A phenylalanine sits at the heart of this site on the RNA 2',3'-cyclic phosphodiesterase of Pseudoalteromonas luteoviolacea, and the first helix of an 82-residue minibinder lies across it. All structures and binding effects described here are computed, not measured.

Target sequence: MATRRLFFGIGLDEQATSTIQQWLSRSVAHHQPPTLARNWHITLAFLAQVDTPTTDALIEFAEQLKGAPFELQFSQSGYWAHNGIFYLPPAPSDALGSLAAPLRALSEQWQLYTNPYPYSPHITLFRNHKPTPQVRAPMTPFTLTVTKFHLYHSHSSQDGLHYTPIASFGLSA

Starting binder: QSVIISKETLKNLIELLEEVEVQEGANFSPVDLLMALLKFQMKNMGVKISKKALKELKKALEKSEKDNKTRLKAIKKFFESQ

Backbone model:
């Protein structure tokens, strides 16, 4: 049975992407390239390999979710030394948690991959970077307005890793 | 019961491990994550392994202080010996 690696996520807008790129270039010392800017996102729920009938059911579920647009604030960076991940967490957001929770619950409902750890929203900028990149100046805080989320297909091609939205879901007031 | 894990299955497991480290992010035990992914992959393959065998595999992986690539080689060797 054919399967695809899928996750629900929030993409960045051009302003957020540009802000991060300028900060990394001007103010963060690093010895390897950051993750691809085209792939920067916030994960809502990672589902691992999903077959087509289950994919269709997940899309129908997500289409019926209710929620208003909301904002996320970014001002800090973090580092997980164990895996060398350098990341940007948003400030705590009840709206983000309320969106992610039902999507993450689908894993158990549909007997998909289940992450044993609490939800930890973030944007990954480096992986396997040890020791941590050196932040020489703080990033200018920025706001991401979240008006939609996507079901992404994670796949590799000749030019590297791609996250391709296969369905998109609007948040409406 | 004999279980054969193909090269393609191990390759997919490596790619999945690398993806999960980025996506889930949290500071987590790499052995616990690997066991969760392995259970998921075995389910997709229709393979059943006893709880006792899984406990023995987890204990063996916990003794490995090497990278995930080394741990995957240990998984392959374990299943080949079953």

Helix 1 covers that residue, target F46, while helix 2 rests against target L112 and Y113. Each trial edits the parent, the best design so far. Residues belong to the binder unless marked as the target's.

## Trial 1

E15W/G25L/F40K is likely to be highly detrimental to binding relative to the parent. E15 in helix 1 and G25 in the following loop only graze the target, whereas F40 in helix 2 lies against target L112 and Y113. Lysine may suit that nonpolar patch poorly, but the variant cannot be placed reliably, and blame cannot be apportioned.

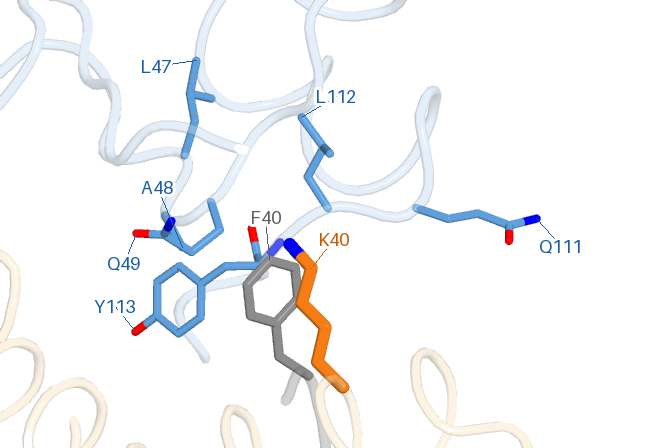
F40K overlaid on the parent's pose near target L112 and Y113, with the old side chain gray, the new orange and target residues blue. Each close-up shows one of several predicted models, with close polar atoms joined by dashes; the text counts only contacts that most of the models share.

## Trial 2

E18Y leaves the predicted interaction about as it was. In helix 1, tyrosine packs against target R127, which glutamate scarcely reached. The packing may merely offset a lost charge attraction, and the parent stays.

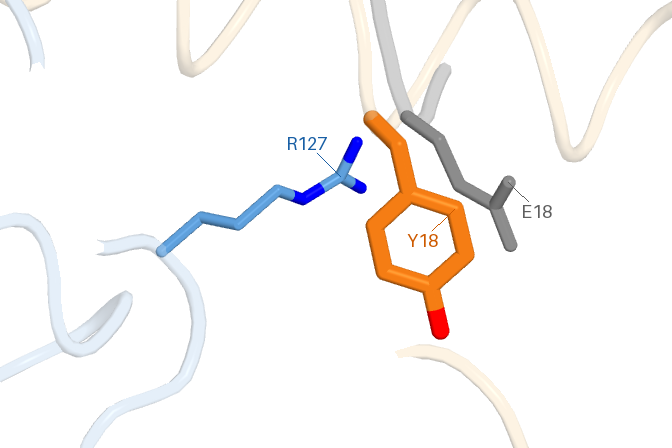
E18Y beside target R127.

## Trial 3

After V20L/E24N/A26M, the binder is expected to lose affinity. In the parent, V20 contacts target F46 and Y113, E24 forms a salt bridge with target R104, and loop residue A26 hardly engages. Neutral asparagine cannot keep that bridge, though without a dependable pose this explanation is tentative.

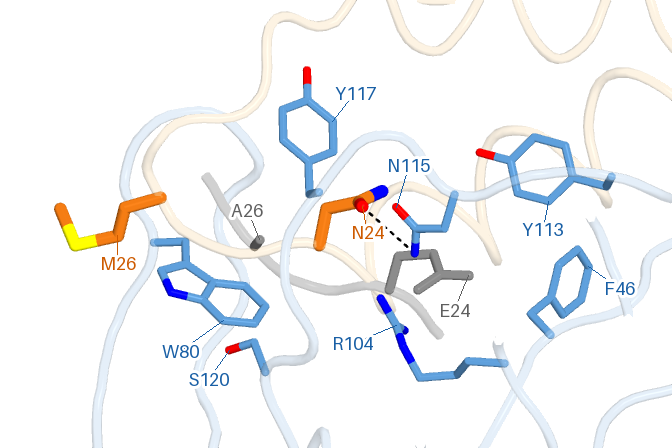
E24N and A26M among target F46, W80, R104 and N115.

## Trial 4

The binder is changed by E18Q/E21R/D32N, and predicted binding is impaired. Positions 18 and 21 remain marginal, while N32 in helix 2 gains a hydrogen bond and packing with target Y117. These contacts do not explain the loss; removing three negative charges might.

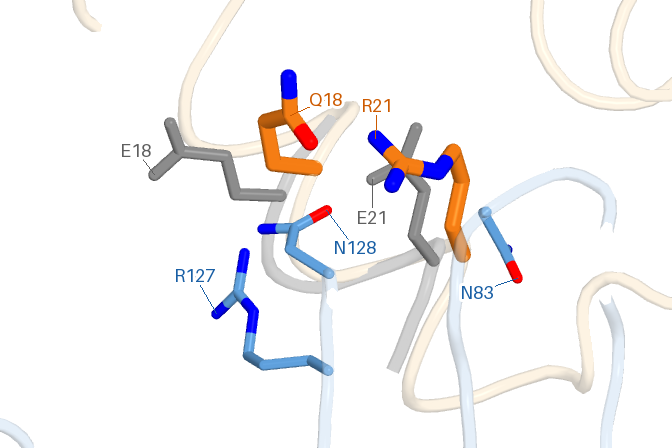
E21R and E18Q near target N83, R127 and N128.

## Trial 5

L16F/E18L/A26F is likely detrimental to binding. L16 in helix 1 fits against target R5, F46 and A48, whereas E18 and A26 are peripheral. The larger rings may crowd the interface, but no trustworthy pose is available to show it.

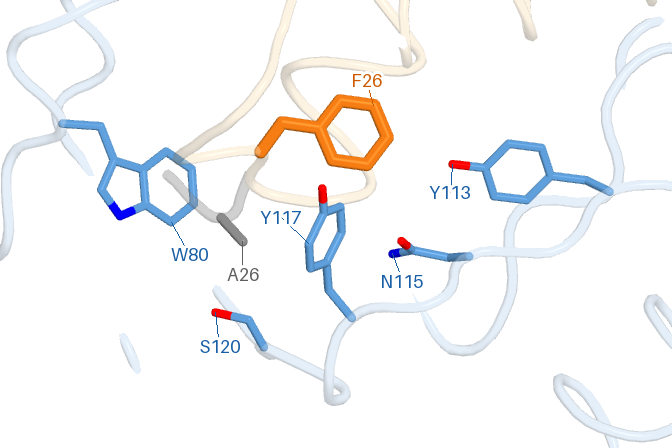
A26F near target W80, N115 and Y117.

## Trial 6

The thing to know about E21T is that it leaves the modelled interaction essentially alone. Threonine in helix 1 settles against target N83 and I85, which glutamate only brushed, and L33 gains contact with target P116 and Y117. The extra packing brings no evident benefit, so the starting design remains the parent.

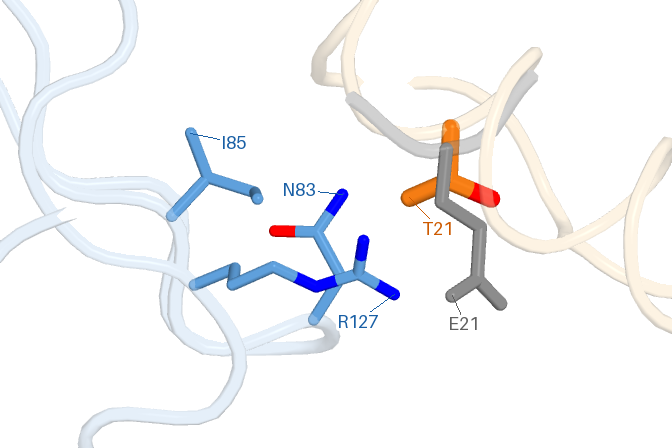
E21T beside target N83, I85 and R127.

## Trial 7

After L37N, the binder shows a large predicted gain in affinity. Leucine in helix 2 lay against target Y113; asparagine merely skims target Q49. Elsewhere, the backbones of G25 and N27 gain hydrogen bonds to target N83 and N115, respectively, while F28, P30 and F40 each lose some packing. The polar replacement may let the binder reseat its loop. N37 is carried forward.

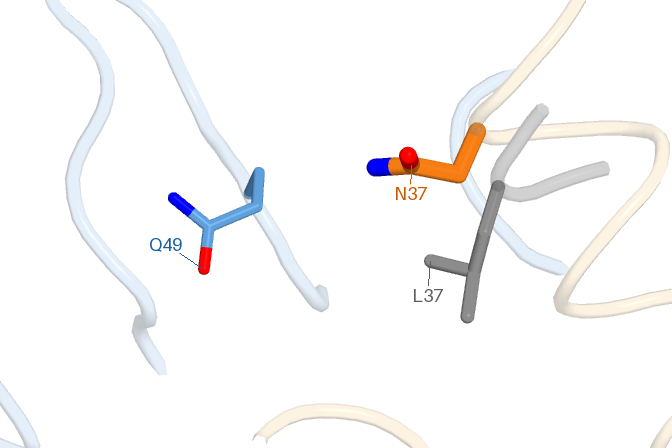
L37N near target Q49, with the old binder overlaid on the new pose.

## Trial 8

The binder is changed by V22E/E24H/N27K, and predicted binding is enhanced. Where valine packed against target R127, E22 forms a salt bridge, and the position still hydrogen-bonds to target H122 and T124. H24 trades the bridge to target R104 for a hydrogen bond to target Y113 and packing against target P116 and Y117. K27 keeps contact with target Y117 but loses the backbone bond to target N115.

The pose shifts, costing Q23 its hydrogen bonds to target H41 and T43. Charge pairing at E22 plausibly helps, although no edit is isolated. All three are kept.

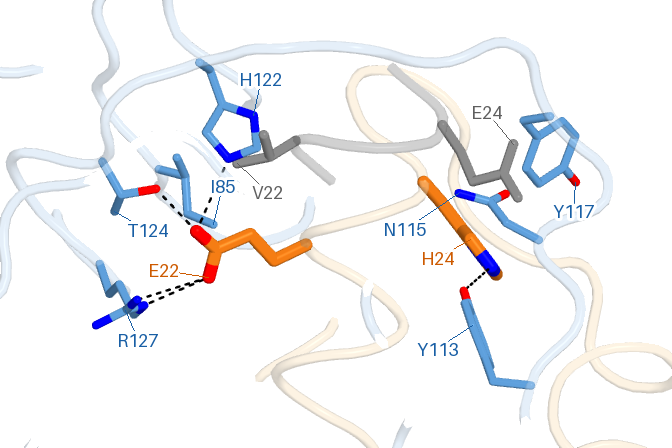
V22E and E24H among target Y113, Y117, H122 and R127, with the old binder overlaid on the new pose.

## Trial 9

A26G/F40N is likely detrimental to binding relative to this parent. Position 26 stays loosely associated with target W80 and H82, while N40 gives up phenylalanine's packing against target L112. Losing that hydrophobic contact may outweigh a new bond from the G25 backbone to target W80.

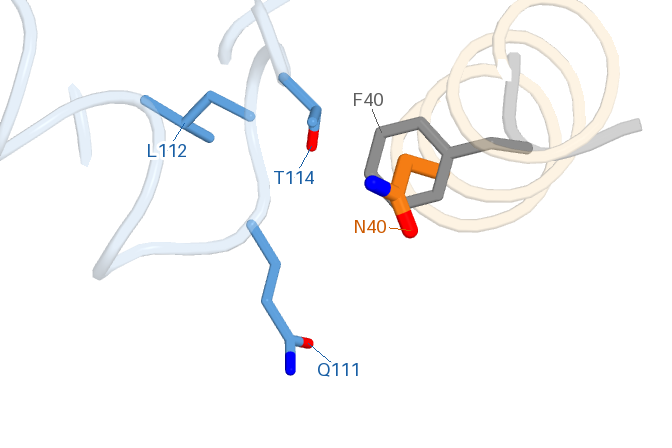
F40N near target Q111, L112 and T114.

## Trial 10

N12L/E15Q/F28L weakens the computed interaction. In helix 1, N12 loses hydrogen bonds to target R5 and Q49, and E15 loses its salt bridge with target R5. In the loop, leucine meets target H82 as phenylalanine did. The lost polar contacts seem the likelier cause.

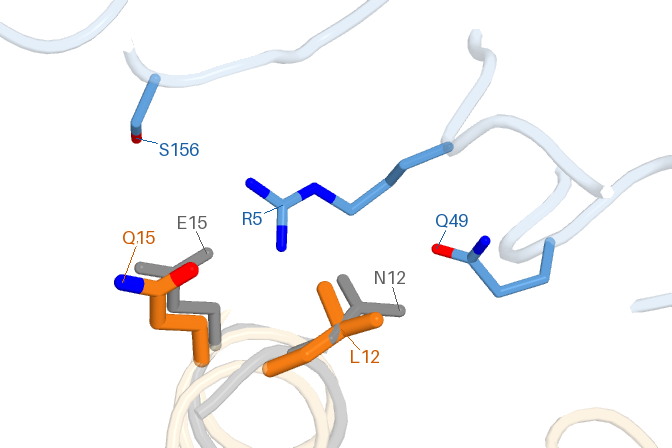
N12L and E15Q near target R5, Q49 and S156.

## Trial 11

After E19A, the binder is expected to show a large loss in affinity. Glutamate in helix 1 lay against target F46; alanine contacts target R5 instead. The pose moves, separating E15 from target R5 and V20 from target Y113. The longer side chain apparently helps hold the helix in register.

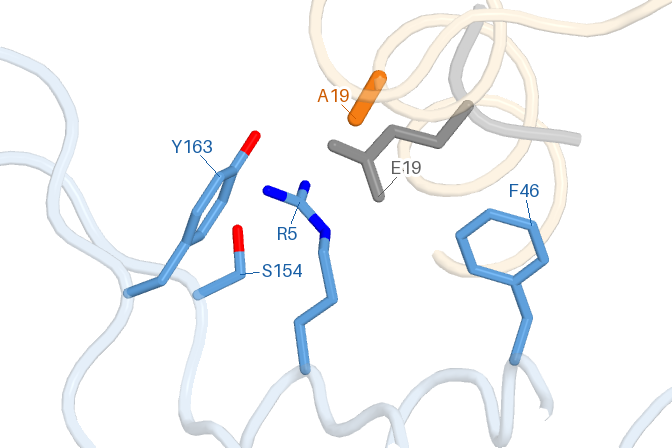
E19A among target R5, F46, S154 and Y163.

## Trial 12

The binder is changed by F40N alone, and predicted binding is severely impaired. The ring that covered target L112 is gone, and no reliable pose emerges. Together with trials 1 and 9, this suggests a need for hydrophobic bulk here. Why the loss is milder alongside A26G is unclear.

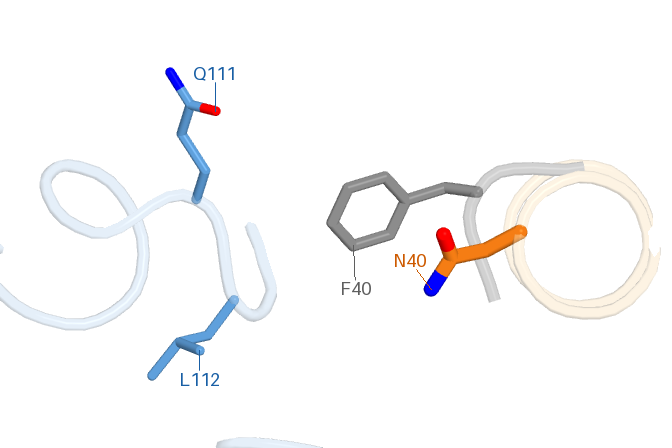
F40N overlaid on the parent's pose beside target Q111 and L112.

## Trial 13

E19Q/V20Y/E21T is likely to be highly detrimental to binding. In the parent, E19 and V20 share target F46, V20 also meets target Y113, and E21 touches target H82. The variant's placement is uncertain. Since E21T was neutral in an earlier parent, lost charge at position 19 or added bulk at 20 is more suspect.

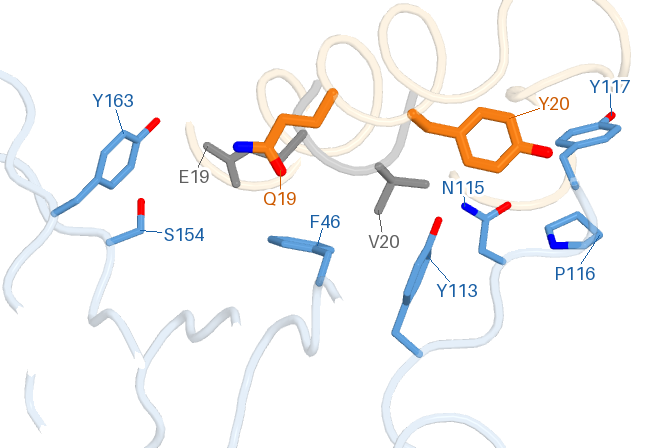
V20Y and E19Q overlaid on the parent's pose near target F46, Y113 and S154.

## Trial 14

The thing to know about V3K/L16S/A36K is that it strengthens the predicted interaction. Serine keeps leucine's contact with target R5 but releases target A48 and Q49. Neither position 3, near the N-terminus, nor 36 in helix 2 makes steady contact before or after. F40 gains packing with target Q111 and Y113, and Q41 with target A48, so a smaller residue at 16 may let helix 2 approach. The edits are carried forward together.

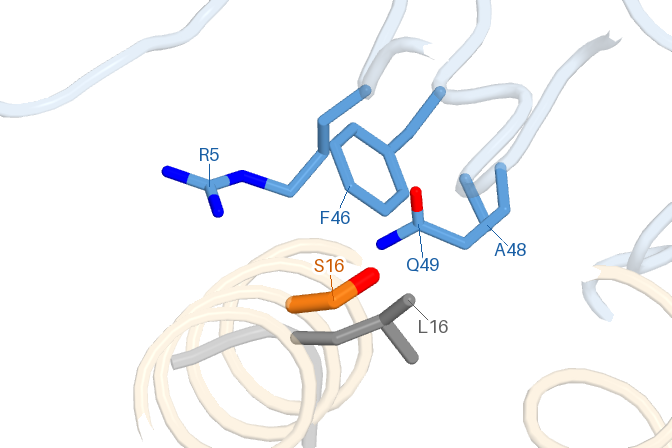
L16S among target R5, F46, A48 and Q49.

## Trial 15

After G25L, the binder shows a large computed loss in affinity. Glycine's backbone bonded to target H82; leucine bonds to target N83 instead and presses against target W80 and H122, while E22 loses contact with target I85. Despite the added packing, the loop may need a backbone shape that glycine adopts more easily, consistent with trial 1.

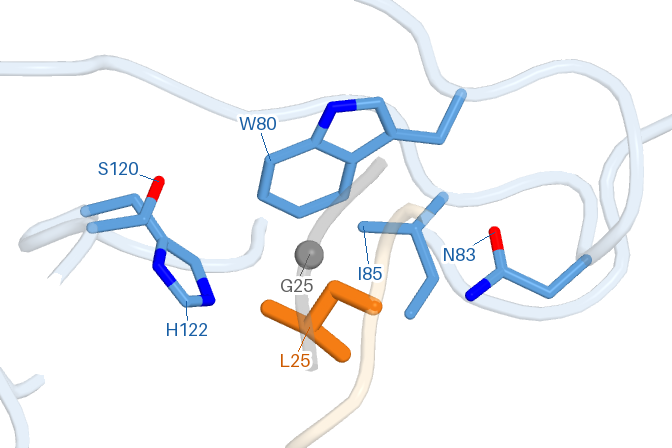
G25L among target W80, N83, I85 and H122.

## Trial 16

The binder is changed by V20G/N44Q, and what follows for predicted binding is enhancement. G20 exchanges valine's packing against target F46 and Y113 for a backbone hydrogen bond to that tyrosine. In helix 2, the longer Q44 bonds to the backbone of target D51 rather than target Q49, and reaches target L112. L33 and N37 gain contact with target T114, though F40 leaves target Y113. Closer approach, longer reach or both may account for the gain, and both edits are kept.

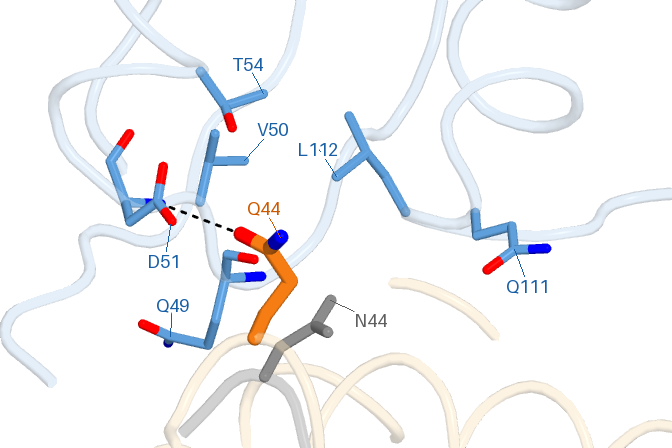
N44Q near target Q49, D51 and L112.

## The resulting interface

The best design combines the edits of trials 7, 8, 14 and 16. It is predicted to bind far better than the start, with a confidently modelled interface.

Final binder: QSKIISKETLKNLIESLEEGEEQHGAKFSPVDLLMKNLKFQMKQMGVKISKKALKELKKALEKSEKDNKTRLKAIKKFFESQ

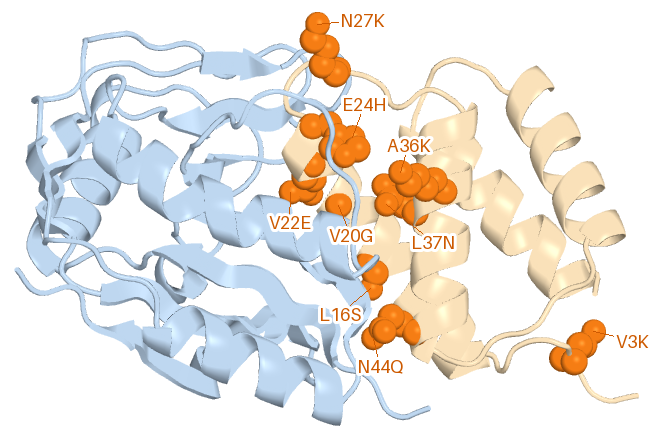
The final complex, with the target pale blue, the binder pale orange and side chains that differ from the start as orange spheres.

In helix 1, the predictions favor acidic side chains facing the target's arginines: E15 and E19 at target R5, and E22 at target R127. E19 and Q23 cover target F46, and H24 meets target Y113 and Y117. Small residues at 16 and 20 are favored, though only tested alongside other edits, and the loop prefers glycine to leucine at 25.

In helix 2, they favor asparagine over leucine at 37, a hydrophobic ring at 40 against target L112, and glutamines at 41 and 44 that bond to the target's backbone. They argue against truncating E19, making position 40 polar or enlarging G25 and, less certainly, against added bulk at 16, 20 and 26 or removing the polar partners of target R5.